# Substitutions in an antibody Fv designed against a response regulator receiver domain

Target, a receiver domain-containing protein from Bacillaceae: MNSLTVALIEDEPSHATLMDYHLKQIGVTVHLYTSGQAYLQEMDTFSNQLVIISDQIYAEQITDFVSELEKRSSVPMLIMTTGRQERVQTTTITIEYLHKPFSIHKFRQSVSAFLDDTLITI

Starting Fv: VH: EVQLQQSGAELVRPGASVKLSCTASGFTITKGYMHWVKQRPEQGLEWIGRIRPKDGETRYAPKFQDKATITADTSSNTAYLQLSSLTSEDTAVYYCTRGSYRFAAAFDYWGQGTTLTVSS VL: DIQMTQTTSSLSASLGDRVTISCRASQDINNKVNWYQQKPDGTVKLLIYYASNLYSGVPSRFSGSGSGTDYSLTISNLEQEDIATYFCQQEYDGSLTFGGGTKLEIK

Predicted structure:
Amino acid sequence: MNSLTVALIEDEPSHATLMDYHLKQIGVTVHLYTSGQAYLQEMDTFSNQLVIISDQIYAEQITDFVSELEKRSSVPMLIMTTGRQERVQTTTITIEYLHKPFSIHKFRQSVSAFLDDTLITI
Amino acid sequence: EVQLQQSGAELVRPGASVKLSCTASGFTITKGYMHWVKQRPEQGLEWIGRIRPKDGETRYAPKFQDKATITADTSSNTAYLQLSSLTSEDTAVYYCTRGSYRFAAAFDYWGQGTTLTVSS
Amino acid sequence: DIQMTQTTSSLSASLGDRVTISCRASQDINNKVNWYQQKPDGTVKLLIYYASNLYSGVPSRFSGSGSGTDYSLTISNLEQEDIATYFCQQEYDGSLTFGGGTKLEIK
Repeated sequence: MNSLTVALIEDEPSHATLMDYHLKQIGVTVHLYTSGQAYLQEMDTFSNQLVIISDQIYAEQITDFVSELEKRSSVPMLIMTTGRQERVQTTTITIEYLHKPFSIHKFRQSVSAFLDDTLITI
Repeated sequence: EVQLQQSGAELVRPGASVKLSCTASGFTITKGYMHWVKQRPEQGLEWIGRIRPKDGETRYAPKFQDKATITADTSSNTAYLQLSSLTSEDTAVYYCTRGSYRFAAAFDYWGQGTTLTVSS
Repeated sequence: DIQMTQTTSSLSASLGDRVTISCRASQDINNKVNWYQQKPDGTVKLLIYYASNLYSGVPSRFSGSGSGTDYSLTISNLEQEDIATYFCQQEYDGSLTFGGGTKLEIK
């Protein structure tokens, strides 16, 4: 059984609980973080296949977070956004945006696009 | 099974242009990236560029920015490489290859290659 | 552009041998290196991604290692079908450069 691992970075507890529930329903292992800093401190401990983050947690500094993450891994990102930020530029990793407000169906669909991949082996 | 089927060999004259194609089956190209790679005889592999078919964003290696144009047609699930102002330096085998959303720059499926010969 | 150097252009080994192919980057690339096998017929396959992760379906006799600027592909228990040219490729920056290749022959 392949268990894909997702890092969910969300500081609002009710949103984190809802998203965690739906991620588990599509068969992934979830690691929850309340800040980008908390993720960066632990990211080498787990092999994550996707990072999901709200741009509001890292308000003015989402581009710095993405730049740091890209230097330290090849893990793609799904950024949940209100559309206020300019598109973040990356060199080699995928960034997708999920525009708020979104349905649970749209959330699951967006995540599943990253998990529909043949590169996962253990 | 993912497969990338490339168009046939081309023989062209210097100064002309050529458009090579790569049709995917077993995946929808909007779910990833389509890359092109050049291999000259007895030389290594050179990354040319790629397109993200979902939004049409392209990137090119600096050496190829004025040589190559990469496009995609999502309705036919096909990516294209156009090479302009051909010279003998363009004689090579050209591969299409894909990157997934999770691994945009690790090339997991490759086409069979298209031989381009530019002769005067 | 980040240069990827494979100083050994060709290498001969016997069946059952352990072979190590080296790749050096012109700067620290933080394990952002992939390894490919090109068979004599031109068929190319991904073997290793992110320095050490084995791609799906690749035999476990293949492994990757290294850090910083120095990376290696190791083939244990060499088999006839391993006759190929092996390329490293960096994904640290947008140039996505390949090494020059190491051709492996069975003697």

Numbering is sequential along each chain; binder residues are marked VH or VL, and all others are the target's. VH initially meets the strand around I95 and E96, the preceding threonine-rich loop and the helix bearing D117. VL mainly meets the helix end at E70–R72 and the following loop. All structures and binding effects here are computed and would need confirming by experiment.

## The helical contacts

Trial 1 makes VH S100V in CDR-H3, where the serine hydrogen-bonds to D117. The variant's predicted affinity sinks far below that of the starting design. No reliable pose emerges, perhaps because a wholly nonpolar side chain sits poorly beside a carboxylate.

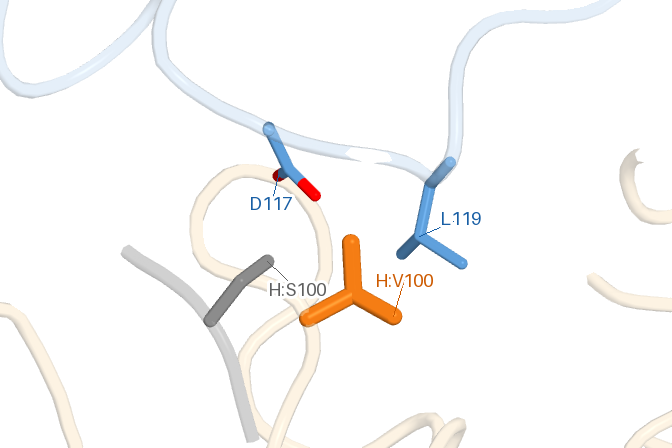
VH S100V overlaid on the earlier pose near D117 and L119, with the old side chain gray, the new one orange and target residues blue. Each close-up shows one of several predicted models, with close polar atoms joined by dashes; the text follows the consensus of the predictions, so the two can differ.

Trial 2 pairs VL K32Q in CDR-L1 with VL D93G in CDR-L3. The lysine hydrogen-bonds to the E70 and S73 backbones, while the aspartate grazes T91 and T92. The variant is predicted to be a much worse binder. Its placement is uncertain, and neither substitution can be singled out.

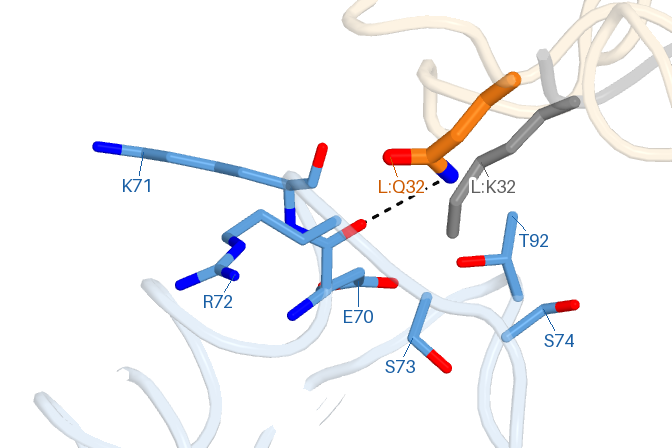
VL K32Q with E70–S74 and T92.

Trial 3 makes VL N30H, replacing a CDR-L1 asparagine that hydrogen-bonds to the K71 backbone. Predicted binding moves neither up nor down appreciably. The histidine only brushes K71, suggesting that this bond contributes little.

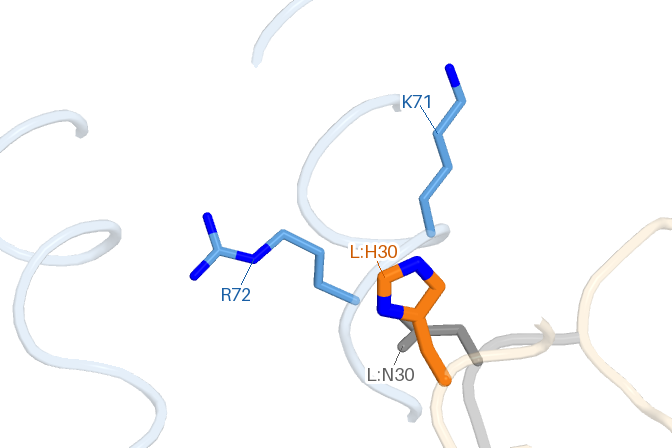
VL N30H with K71 and R72.

Trial 4 combines VH S100Q and VL N30S, at the positions bonded to D117 and K71. Together they leave the complex's computed stability about unchanged. The glutamine lightly contacts T94, D116 and L119, the serine grazes K71, and VH R102 loses its packing against D117. Both hydrogen bonds appear dispensable, so losing the D117 bond cannot alone explain the valine result.

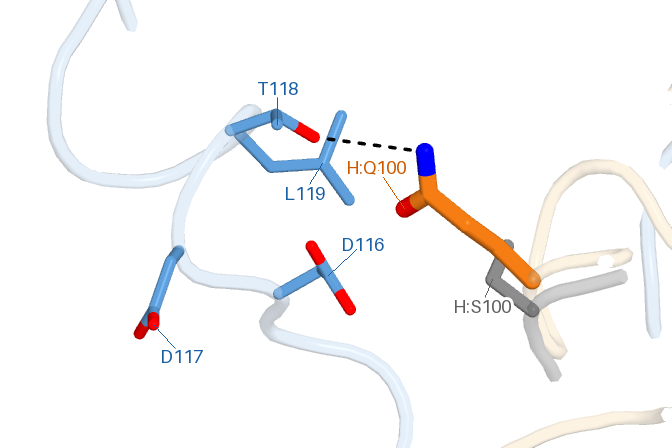
VH S100Q with D116–L119.

Trial 5 combines VH S100T and VH R102K, replacing the D117-bonded serine and an arginine lying against Q49, F114 and D117. Affinity probably stays level with the best design so far, still the starting Fv. The threonine only brushes T94, and the lysine S74. New contacts from VH W47, VH R50 and VH A104 to the T90–I93 loop may compensate. Threonine resembles valine in shape, which suggests that polarity matters at VH position 100.

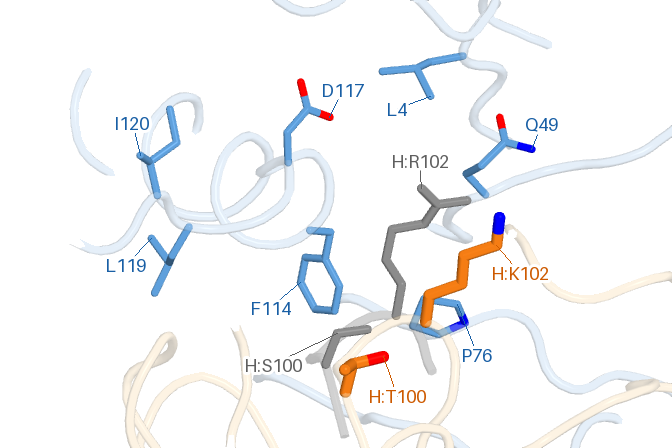
VH R102K and VH S100T with Q49, F114, D117 and L119.

## Around S74 and T92

Trial 6 makes VL E91F in CDR-L3, where the glutamate hydrogen-bonds to S74 and, through its backbone, to T92. This is predicted to be a far worse binder. The complex cannot be modelled with confidence; a bulky ring unable to accept the S74 bond probably suits this polar spot badly.

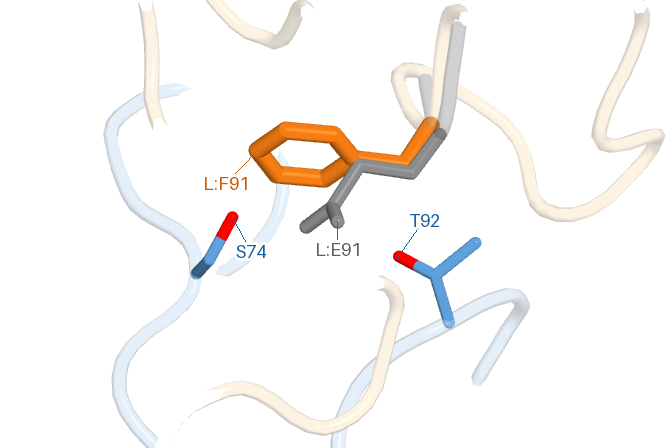
VL E91F overlaid on the earlier pose, with S74 and T92.

Trial 7 pairs VH A104P with VL D93G. The alanine lightly touches T92 and T94, and the aspartate T91 and T92. Predicted binding moves upward, and both substitutions are carried forward. The pose shifts: the proline packs against T92 and I93, while the glycine grazes T92. VH K31 gains a salt bridge to D117 and VH R50 a bond to the T90 backbone, although VH Y101 and VH R102 lose some packing. Proline may stiffen CDR-H3 and glycine may relax CDR-L3, but this trial does not separate their effects.

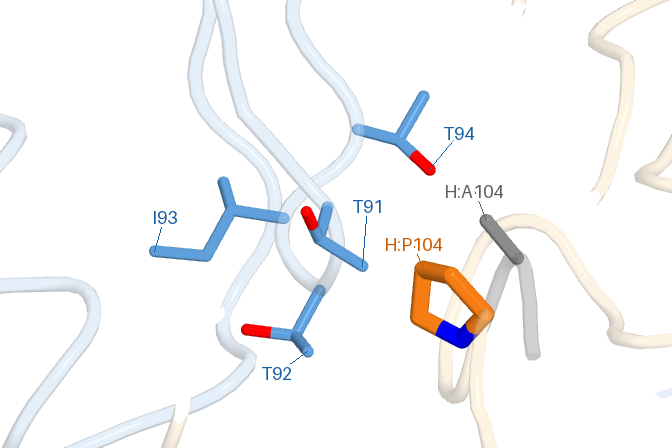
VH A104P with T91–T94.

Trial 8 makes VL K32Q on this new background, where the lysine still bonds to the E70 and S73 backbones. The substitution is predicted to stabilize the complex and is kept. Glutamine bonds to the E70 and R72 backbones and packs against K71 and R72, whose positive charges may favor a neutral neighbor. VL G93 gains a backbone-to-backbone bond with E70, while VH P104 loses I93 and VL Y50 its bond to R72. This design differs from that of trial 2 only by VH A104P, so the proline makes a large predicted difference in this combination.

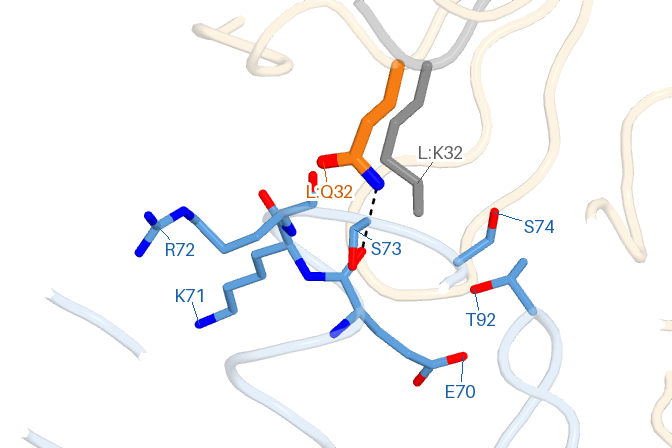
VL K32Q with E70–S74 and T92.

## The middle of CDR-H3

Trial 9 combines VH Y101R and VH F103Y. The tyrosine packs against T94, D117 and T118 and bonds to T94 through its backbone; the phenylalanine rests on I122. Predicted affinity falls far below that of the best design so far. No dependable pose results, and either the lost ring or the hydroxyl added near I122 could be responsible.

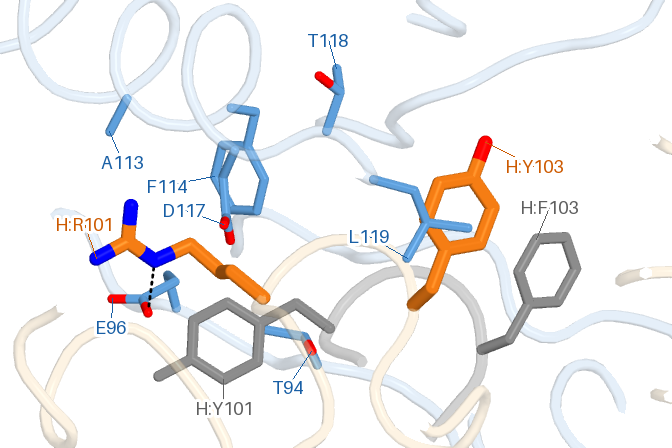
VH Y101R and VH F103Y with T94, F114, D117 and T118.

Trial 10 combines VH R102L and VL N30D. The arginine now bonds to S74 through both side chain and backbone and lies against V75 and P76; the asparagine bonds to the K71 backbone. This variant is expected to bind much more weakly, and its pose is unresolved. Leucine cannot make the side-chain bond, and aspartate cannot donate one to a backbone carbonyl. The earlier tolerance at VL position 30 points tentatively toward the leucine.

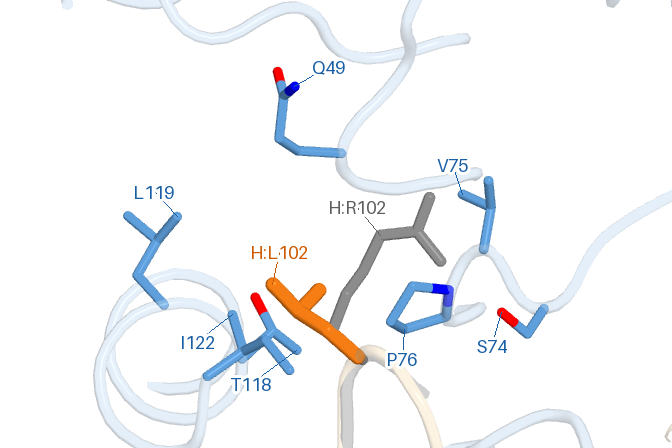
VH R102L overlaid on the earlier pose, with S74, V75 and P76.

## CDR-L3 and the neighboring CDR-H3 residues

Trial 11 makes VL G93L, replacing the glycine whose backbone bonds to that of E70. The predicted direction of binding is downward. Leucine packs against E70 and K71, but the backbone bond disappears, as do the contacts of VH W47, VH R50 and VH P104 with T90–T92. Its bulk probably nudges the Fv off that loop, outweighing some new packing elsewhere.

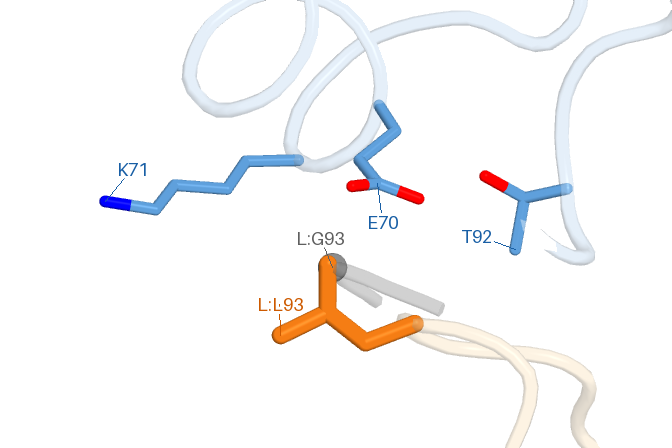
VL G93L with E70, K71 and T92.

Trial 12 makes VL G94L, at a glycine that only skims E70, T91 and T92. The substitution is predicted to destabilize the complex greatly. No credible pose is found, possibly because the site has no room for a side chain.

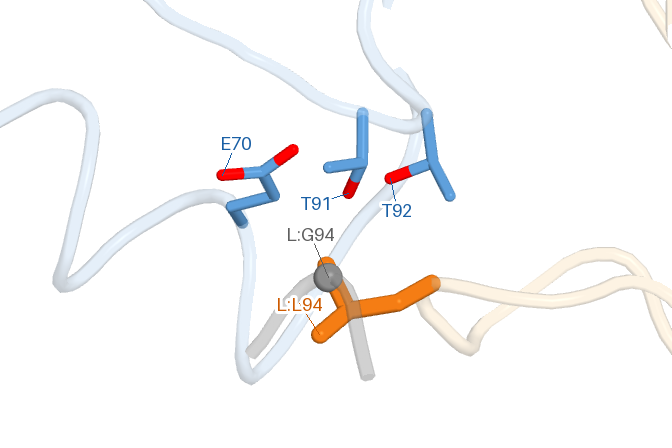
VL G94L with E70, T91 and T92.

Trial 13 pairs VH P104L with VL G93Y, replacing the proline against T92 and the glycine bonded to E70. Computed affinity drops far below that of the best design so far, leaving the binding mode undefined. Both substitutions add bulk and one removes the proline's constraint, but their shares cannot be separated.

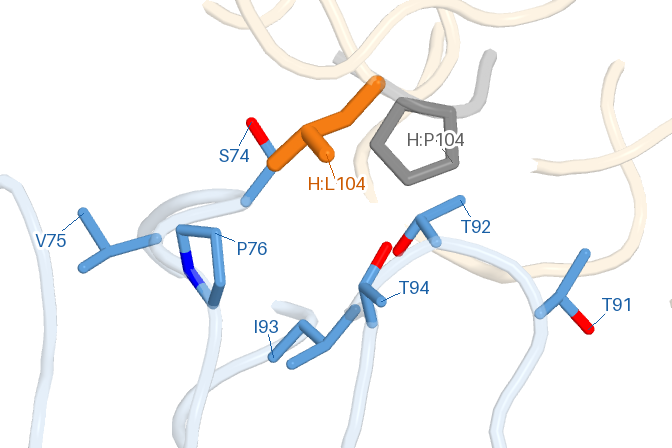
VH P104L overlaid on the earlier pose, with S74 and T91–T94.

Trial 14 makes VH Y101K alone, replacing the ring that lies against T94, D117 and T118. The variant is predicted to be a far worse binder, with no trustworthy pose. As with arginine, a flexible positive side chain seems a poor substitute for aromatic packing, even with D117 nearby.

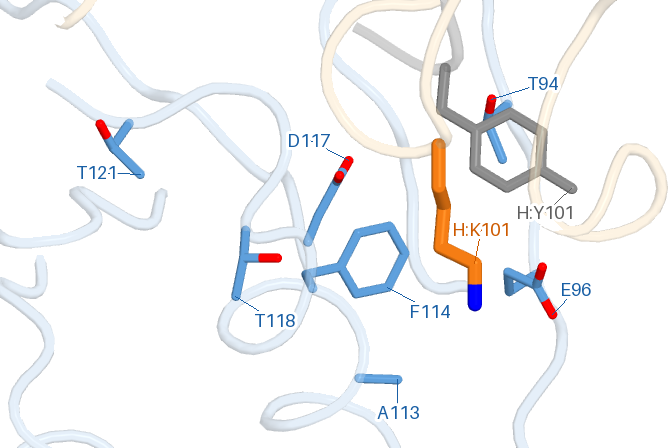
VH Y101K with T94, D117 and T118.

Trial 15 makes VL G94N, again at the glycine beside E70, T91 and T92. Predicted binding turns sharply downward, and the Fv cannot be placed reliably. Since polar and nonpolar replacements fare alike, this position probably needs glycine's small size or backbone freedom.

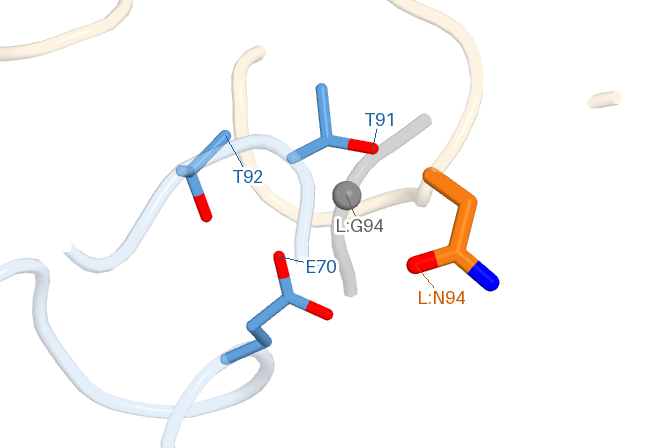
VL G94N overlaid on the earlier pose, with E70, T91 and T92.

## What the target wants from a binder

The best design overall is that of trial 8, carrying VH A104P, VL K32Q and VL D93G. It has a confidently modelled interface and is predicted to bind far better than the starting Fv.

Final sequence: VH: EVQLQQSGAELVRPGASVKLSCTASGFTITKGYMHWVKQRPEQGLEWIGRIRPKDGETRYAPKFQDKATITADTSSNTAYLQLSSLTSEDTAVYYCTRGSYRFPAAFDYWGQGTTLTVSS VL: DIQMTQTTSSLSASLGDRVTISCRASQDINNQVNWYQQKPDGTVKLLIYYASNLYSGVPSRFSGSGSGTDYSLTISNLEQEDIATYFCQQEYGGSLTFGGGTKLEIK

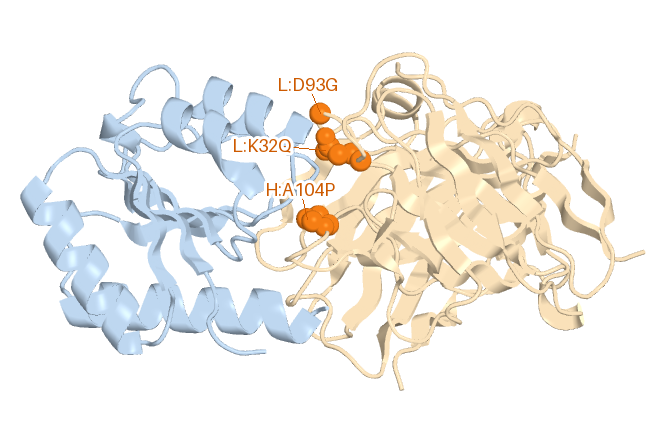
The final complex, with the target pale blue, the binder pale orange and the side chains that differ from the start as orange spheres.

The predictions favor a CDR-H3 with an aromatic ring at VH 101 against T94, D117 and T118, proline at VH 104 against T92, and probably a long polar side chain at VH 102 near S74. On the light chain they favor glycine at VL 93 and VL 94 and, given the proline, glutamine at VL 32 to bond with the E70 and R72 backbones. VH K31 pairs with D117, and VH R52 and VH K54 with E96, although these salt bridges are untested by substitution.

VL 30 and VH 100 tolerate some polar alternatives in the starting pose. The predictions argue against valine at VH 100, a positive charge at VH 101, phenylalanine in place of VL E91, and added bulk at the two CDR-L3 glycines.